Engineer: The site we're considering on a RelE family toxin from Rothia nasimurium mixes greasy leucines and valines with acidic and basic side chains. How does a nanobody cover the grease while satisfying the charges?

The target sequence is: MAYKVTLSRQAEKFLDRLLVGDRNSALDIHRALKELAENPRPIGSQKLEGSKNSYRIKVKVYRVLYRIDGDRIVVEVFKIGHRREVYRGL

The starting nanobody, numbered sequentially, is: QVQLVESGGGLVQAGGSLRLSCAASGLTYRPNLMGWFRQAPGKEREFVAAINSGGDTDYADSVKGRFTISRDNSKNTQYLQMNSLKPEDTAVYYCAALVISKSNVADRFKYWGQGTQVTVSS

The predicted pose of the binder on its target:
């Protein structure tokens, strides 16, 4: 049973812009999102400090921040960004 | 099923202009990215321009300021306005589209047109 992966508005906009600015990385992130649907805790995922159900994965210089809702079988990607910026405002 | 059809190619003098069109049919969803590539004889296919669903664009350095990509989402059609043409722009121009879905994440452009010849004479 695959998890449903949802994207916040920020994550959607980031990926759309990345498709024109760094297409190969944007495609790598989309592949990683497909893999999250099959396994929400892949090798290399790390729980965010101080969170209950928030995690991140690394894709090149980018980070995908997400939550896992096991009851609804949903992965909620709430932020995607460059490693130097993505953690701001958390 | 899915078809991309280019038009607008032809012969033009250096300094002239051409407008290429690419009509897409058979697509269930709007493409996440549409683009143009070109291939001159004996050379590898190279990127020319791309446009996402939100209208953001990117261009190869060799065409920046001379070429403009646009799209009409209501018709699933994209355009390449080519100004200040040079003999070096001579190539077959290919329209391409990338569609990302939950069940099928493509690593590269999945759909390609047959190409339209652009010849720029000196």

Analyst: All structures and binding changes here are computed predictions, not measurements. Each design edits the template, meaning the best binder so far.

Engineer: The binder's Asn52, in CDR2, hydrogen-bonds to the target's Asp16 backbone and rests against Val20; Asp107, in CDR3, has no stable contact. Is binding better or worse after Asn52 to Phe and Asp107 to Ser?

Analyst: Worse, the prediction says, with no reliable docking. Phenylalanine cannot supply that side-chain hydrogen bond, though either edit could be responsible.

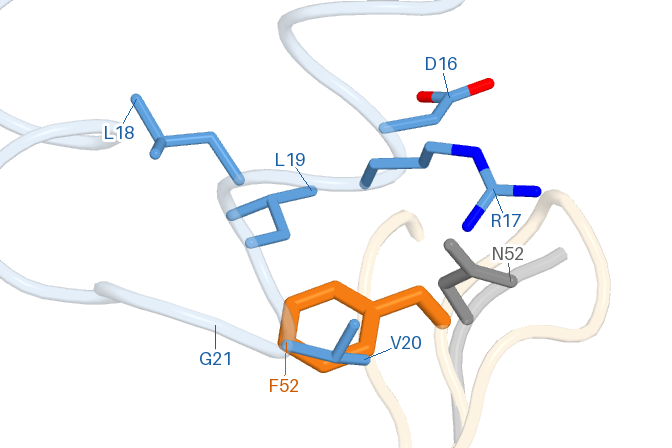
Asn52 to Phe, overlaid on the template's pose near Asp16 and Val20, with the old side chain gray, the new orange and target residues blue. In every panel, a dashed line is a polar contact in that particular model; the discussion ignores those that don't recur across predictions.

Engineer: CDR1's Leu33 leans on the target's Arg23, while CDR3's Phe109 has no lasting contact. What do Leu33 to Val and Phe109 to Tyr do?

Analyst: They weaken predicted binding and leave the pose uncertain. The shorter valine may fall short of the target.

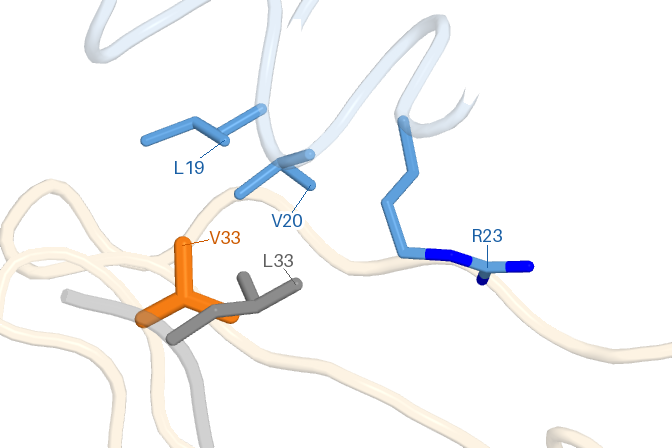
Leu33 to Val, beside target Leu19, Val20 and Arg23.

Engineer: Back to Asn52, whose neighbor Ser53 grazes the target's Asp16. Explain briefly how Asn52 to Asp and Ser53 to Ala change binding.

Analyst: They erode modelled binding, and no clear pose emerges. Plausibly, trading two hydrogen-bond donors for an acid and a methyl suits Asp16 poorly.

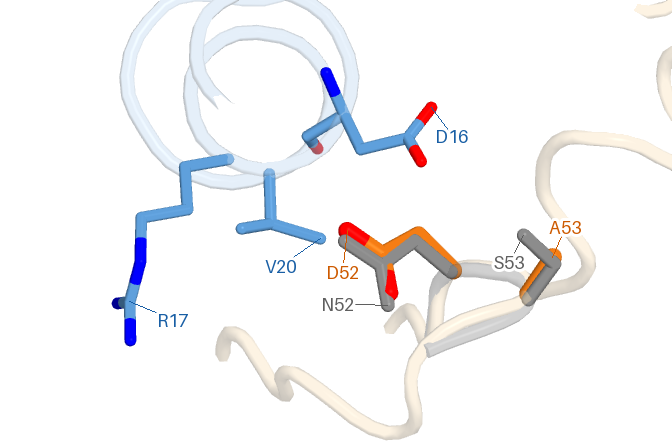
Asn52 to Asp and Ser53 to Ala, overlaid near target Asp16, Arg17 and Val20.

Engineer: CDR2's Thr57 brushes the target's Val20, and CDR3's Ala106 has no stable partner. Rate Thr57 to Ile with Ala106 to Ile.

Analyst: Harmful, by prediction, with the docking unresolved. Such sparse contacts don't explain why.

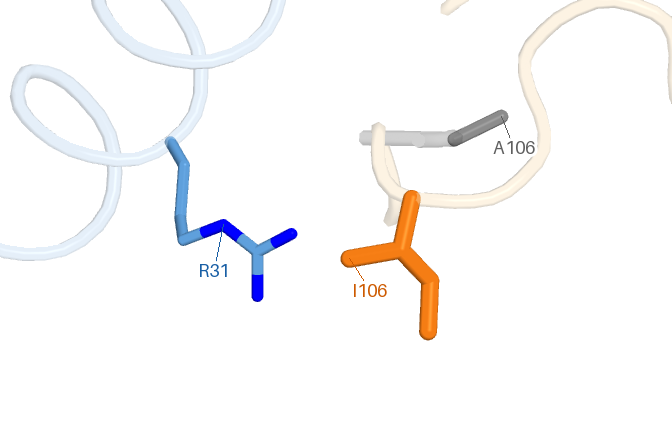
Ala106 to Ile, overlaid near target Arg31.

Engineer: Ala50, in CDR2, also just reaches the target's Val20. How would Ala50 to Trp change the interaction?

Analyst: It is expected to weaken it. No dependable pose remains, perhaps because the indole needs more room than this spot offers.

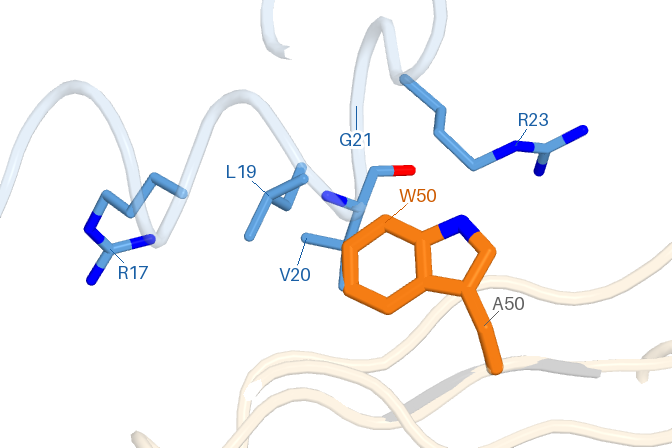
Ala50 to Trp, overlaid near target Leu19, Val20 and Arg23.

Engineer: Take Ala50 and Asn52 together, both by the target's Val20. Better or worse after Ala50 to Met and Asn52 to Val?

Analyst: Worse in the prediction, again without a settled pose. Methionine may crowd the site, and valine cannot replace asparagine's bond to Asp16.

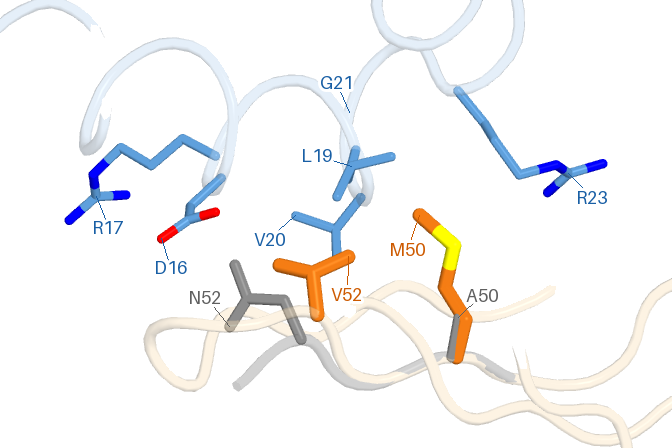
Ala50 to Met and Asn52 to Val, overlaid near target Asp16 and Val20.

Engineer: CDR3's Val105 sits against the target's Lys34. What does Val105 to Gly do?

Analyst: It weakens computed binding, and the docking becomes doubtful. Lysine's hydrocarbon stem offers a packing surface, which glycine presumably leaves uncovered while loosening the loop.

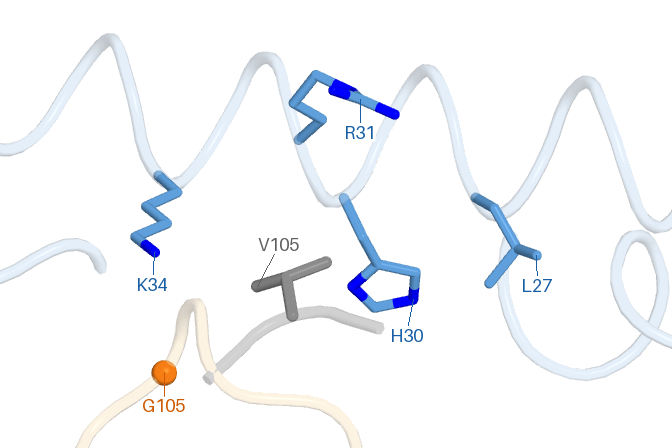
Val105 to Gly, overlaid near target His30 and Lys34.

Engineer: CDR3's Ile100 rests on the target's His30, and Asp107 has no fixed partner. How do Ile100 to Thr and Asp107 to Phe affect binding?

Analyst: They erode it in the model, which finds no convincing pose. Threonine may fit His30 less well, but the phenylalanine could also interfere.

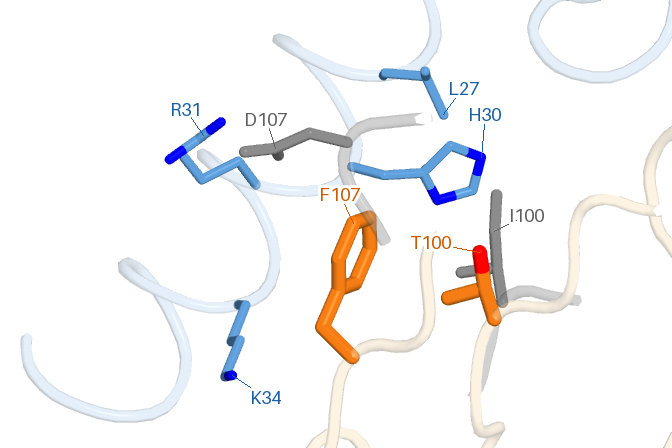
Ile100 to Thr and Asp107 to Phe, overlaid near target Leu27 and His30.

Engineer: CDR2's Asp58 lies against the target's Val20, and Phe109 holds no contact. Rate Asp58 to Glu with Phe109 to Tyr.

Analyst: Beneficial, as predicted, so this becomes the template. Glu58 keeps Val20 and adds a salt bridge to Arg23, while the binder's Leu98 now meets the target's Leu19. Tyr109 has no stable contact. Glutamate's extra reach is the likelier cause, though it isn't isolated.

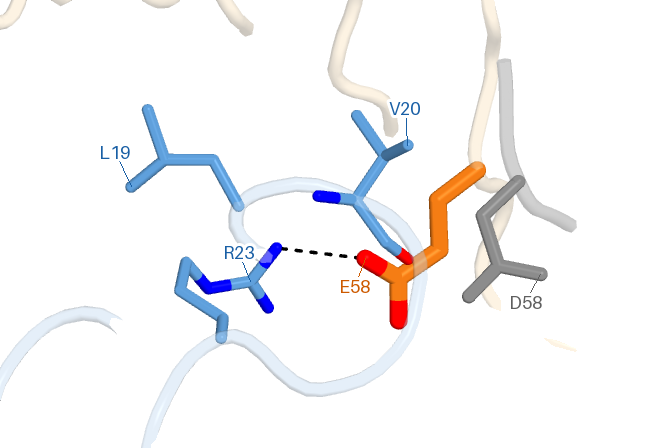
Asp58 to Glu, beside target Val20 and Arg23.

Engineer: In this template Ile100 meets the target's His30, while CDR3's Asn104 touches Lys4 and hydrogen-bonds to Val5's backbone. How would Ile100 to Phe and Asn104 to Ile change things?

Analyst: They would weaken predicted binding greatly, leaving no trustworthy pose. The ring may fit poorly, and isoleucine's side chain cannot bond to the target's strand.

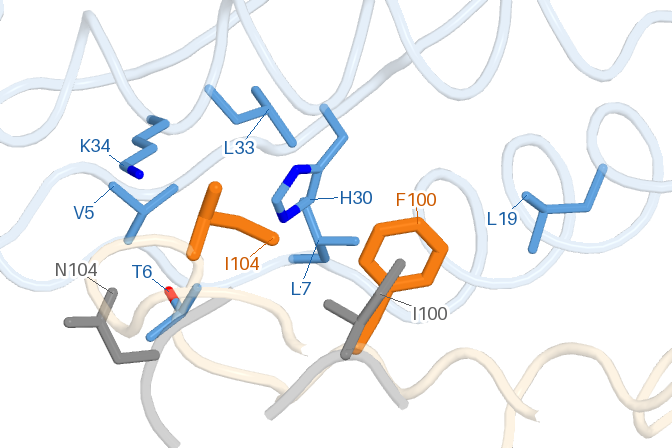
Ile100 to Phe and Asn104 to Ile, overlaid near target Val5 and His30.

Engineer: CDR2's Ile51 skims the target's Val20, and Asp107 now brushes His30. Better or worse after Ile51 to Thr and Asp107 to Tyr?

Analyst: Much worse, computationally, with no secure docking. Those faint contacts don't account for it. Every design replacing Asp107 falls behind, but each carries a second edit.

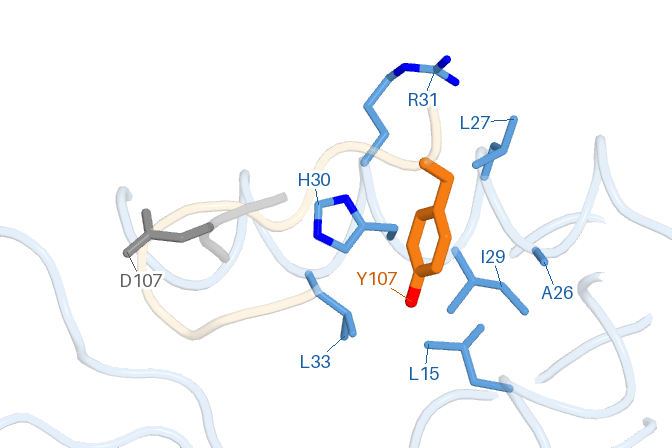
Asp107 to Tyr, overlaid near target Leu27, His30 and Arg31.

Engineer: Glu58 pairs with the target's Arg23, and CDR3's Leu98 covers Leu19. What do Glu58 to Arg and Leu98 to Phe do?

Analyst: They sharply weaken modelled binding, and the pose is unresolved. An arginine facing Arg23 probably turns attraction into repulsion, and phenylalanine may add crowding.

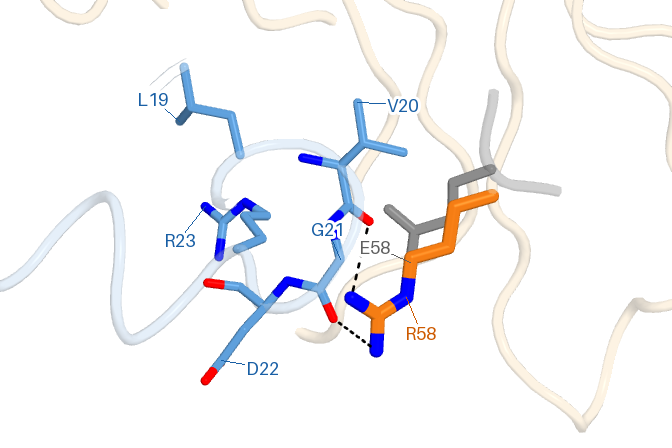
Glu58 to Arg, beside target Val20 and Arg23.

Engineer: CDR3's Arg108 presses against the target's His30. Explain how Arg108 to Gly changes binding.

Analyst: It boosts predicted binding greatly and gives a new template. Gly108's backbone hydrogen-bonds to the target's Lys34. The binder's Leu33 gains contact with Arg23, Ile100 with Leu15, and Lys102 forms a backbone-to-backbone bond with Leu7, although Val105 loses its backbone bond to His30. Shedding a long, positive side chain near a basic helix may let the loop settle closer.

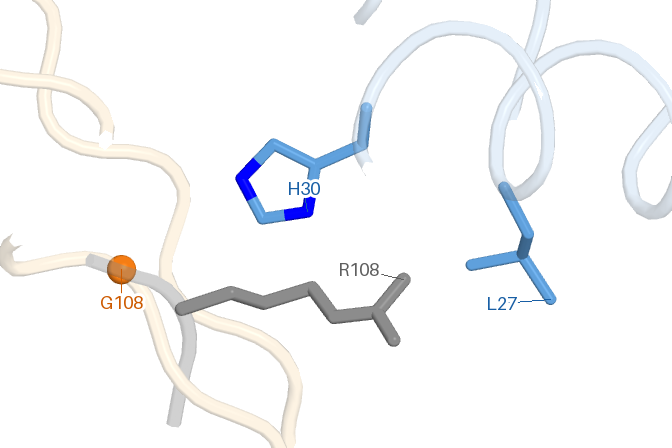
Arg108 to Gly, beside target Leu27 and His30.

Engineer: Besides that Leu7 bond, CDR3's Lys102 forms a salt bridge with the target's Glu12. CDR1's Asn32 grazes Asp16 and Leu19. Rate Asn32 to Trp with Lys102 to Tyr.

Analyst: Very harmful, the model suggests, with no clear docking. Tyrosine gives up the positive charge beside Glu12, and tryptophan may be too bulky.

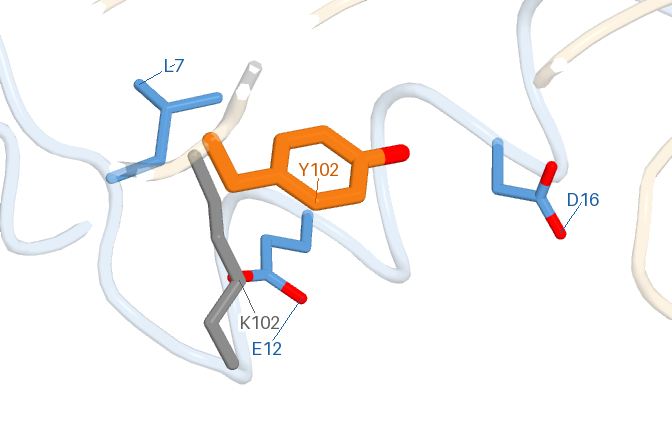
Lys102 to Tyr, beside target Leu7, Glu12 and Asp16.

Engineer: Asn52 still bonds to the target's Asp16 backbone, nestling against Asp16 and Val20, and Leu98 covers Leu19. How would Asn52 to Gln and Leu98 to Arg change the interaction?

Analyst: They are expected to weaken it severely, and the pose is uncertain. Glutamine may overshoot the hydrogen bond, while arginine puts a charge against a greasy patch.

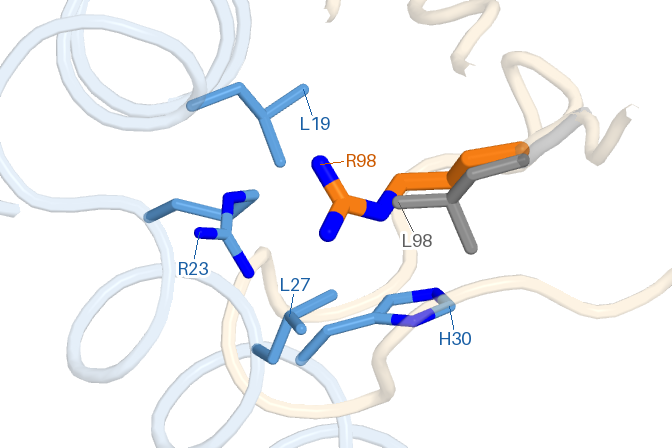
Leu98 to Arg, overlaid near target Leu19, Arg23 and His30.

Engineer: Ser53 now hydrogen-bonds to the target's Asp16, and Gly108's backbone to Lys34. Better or worse after Ser53 to Asn and Gly108 to Ser?

Analyst: Worse, by prediction. Asn53 only skims Asp16, Ser108 bonds to His30 instead of Lys34, and the binder's Leu33 leaves Arg23. Both positions may prefer their smaller residues, though the effects can't be separated.

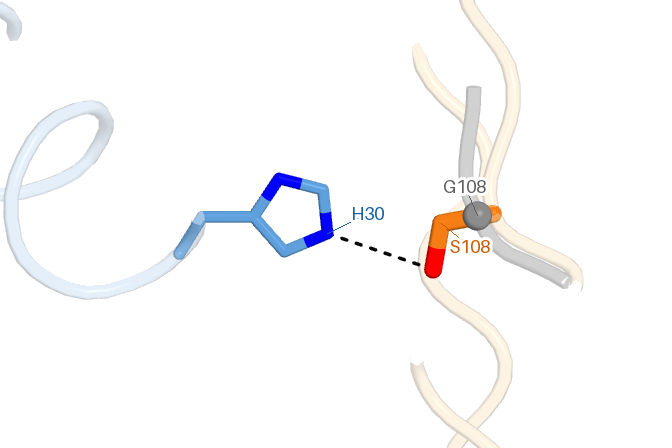
Gly108 to Ser, beside target His30.

Engineer: Lys102 holds the target's Leu7 and Glu12, while CDR3's Lys110 just brushes Leu27. What do Lys102 to Arg and Lys110 to Asp do?

Analyst: They strengthen computed binding, and both enter the template. Arg102 keeps the backbone pairing, adds another bond to Leu7's backbone, and lies against Leu7, Arg9 and Glu12, though without the salt bridge and near Arg9's like charge. Asp110 has no stable contact. The binder's Asn32 gains bonds to Glu12 and Asp16, while Asn104 loses its bond to Val5. Arginine's broad, donor-rich tip may help, but so might the charge reversal at 110.

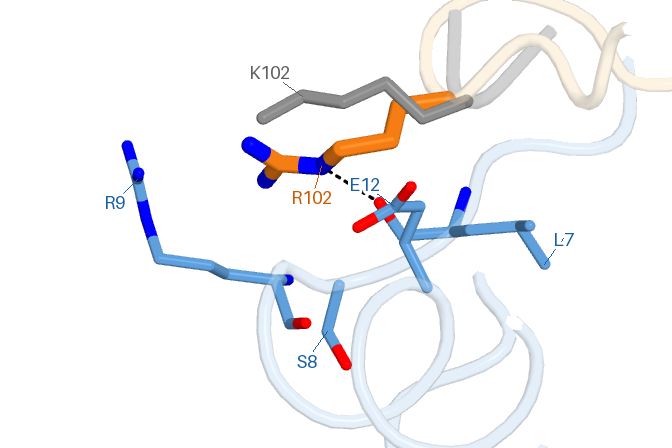
Lys102 to Arg, beside target Leu7, Arg9 and Glu12.

Engineer: The binder's Leu33 now rests on the target's Leu19, and Thr57 grazes Val20. Explain the effect of Leu33 to Gly and Thr57 to Ser.

Analyst: They erode predicted binding. Gly33 hardly reaches Leu19, and Ser57 still grazes Val20. The binder's Phe37 picks up Arg23 and Ser53's backbone bonds to Asp16, but the Asn32 bond to Asp16 and the Glu58 salt bridge disappear. Removing leucine probably leaves a gap that unsettles its neighbors.

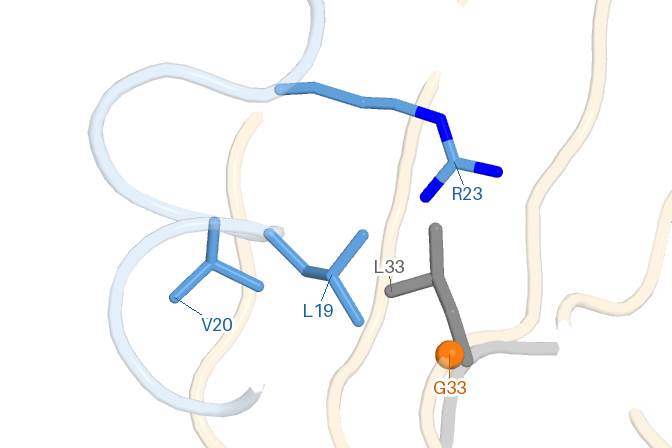
Leu33 to Gly, beside target Leu19, Val20 and Arg23.

Engineer: Asn32 hydrogen-bonds to the target's Glu12 and Asp16. Rate Asn32 to Asp.

Analyst: Very harmful, the prediction indicates. Asp32 sits close to both acids, so repulsion likely replaces the amide's hydrogen bonds despite the similar shape. Arg102 gains a salt bridge to Glu12 and Asn104 recovers its Val5 bond, but these don't compensate.

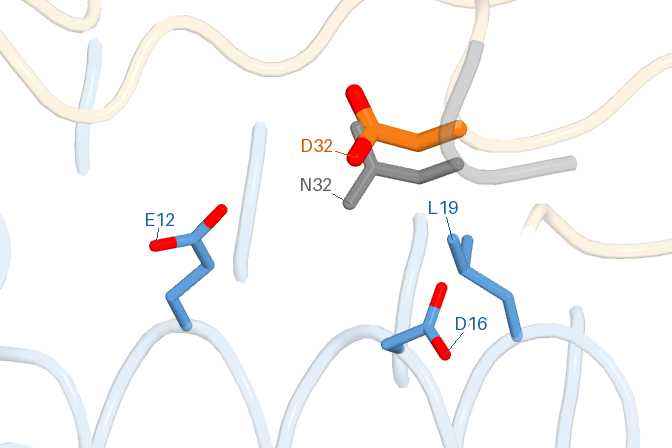
Asn32 to Asp, beside target Glu12, Asp16 and Leu19.

Engineer: Which design comes out best?

Analyst: The one carrying Asp58 to Glu, Lys102 to Arg, Arg108 to Gly, Phe109 to Tyr and Lys110 to Asp. It has a confidently modelled interface and is predicted to bind far better than the start.

Its sequence is: QVQLVESGGGLVQAGGSLRLSCAASGLTYRPNLMGWFRQAPGKEREFVAAINSGGDTEYADSVKGRFTISRDNSKNTQYLQMNSLKPEDTAVYYCAALVISRSNVADGYDYWGQGTQVTVSS

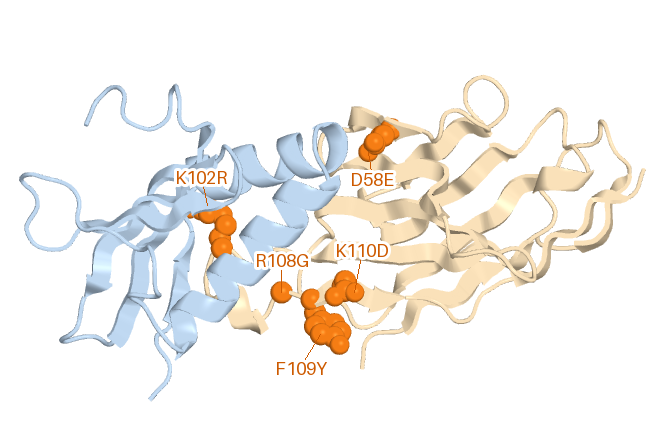
The final complex, with the target pale blue, the binder pale orange and the changed side chains as orange spheres.

Engineer: So what does this target want from a binder?

Analyst: The predictions favor neutral hydrogen-bond donors facing its Glu12 and Asp16, supplied by the binder's Asn32, Asn52 and Ser53, and a long acid, Glu58, reaching its Arg23. They favor aliphatic side chains on its greasy surfaces: the binder's Leu33 and Leu98 on Leu19, Ile100 on Leu15 and His30, and Val105 on Val5, Leu7, Leu33 and Lys34. In CDR3, Arg102 and Val105 pair backbones with the target's strand, and Gly108 bonds to Lys34.

Single edits argue against an acid at binder position 32, tryptophan at 50, glycine at 105 and arginine at 108. Paired edits, less conclusively, argue against replacing Asn52, shrinking Leu33, putting aromatic rings at 98 or 100, or facing the target's Arg23 with another positive charge.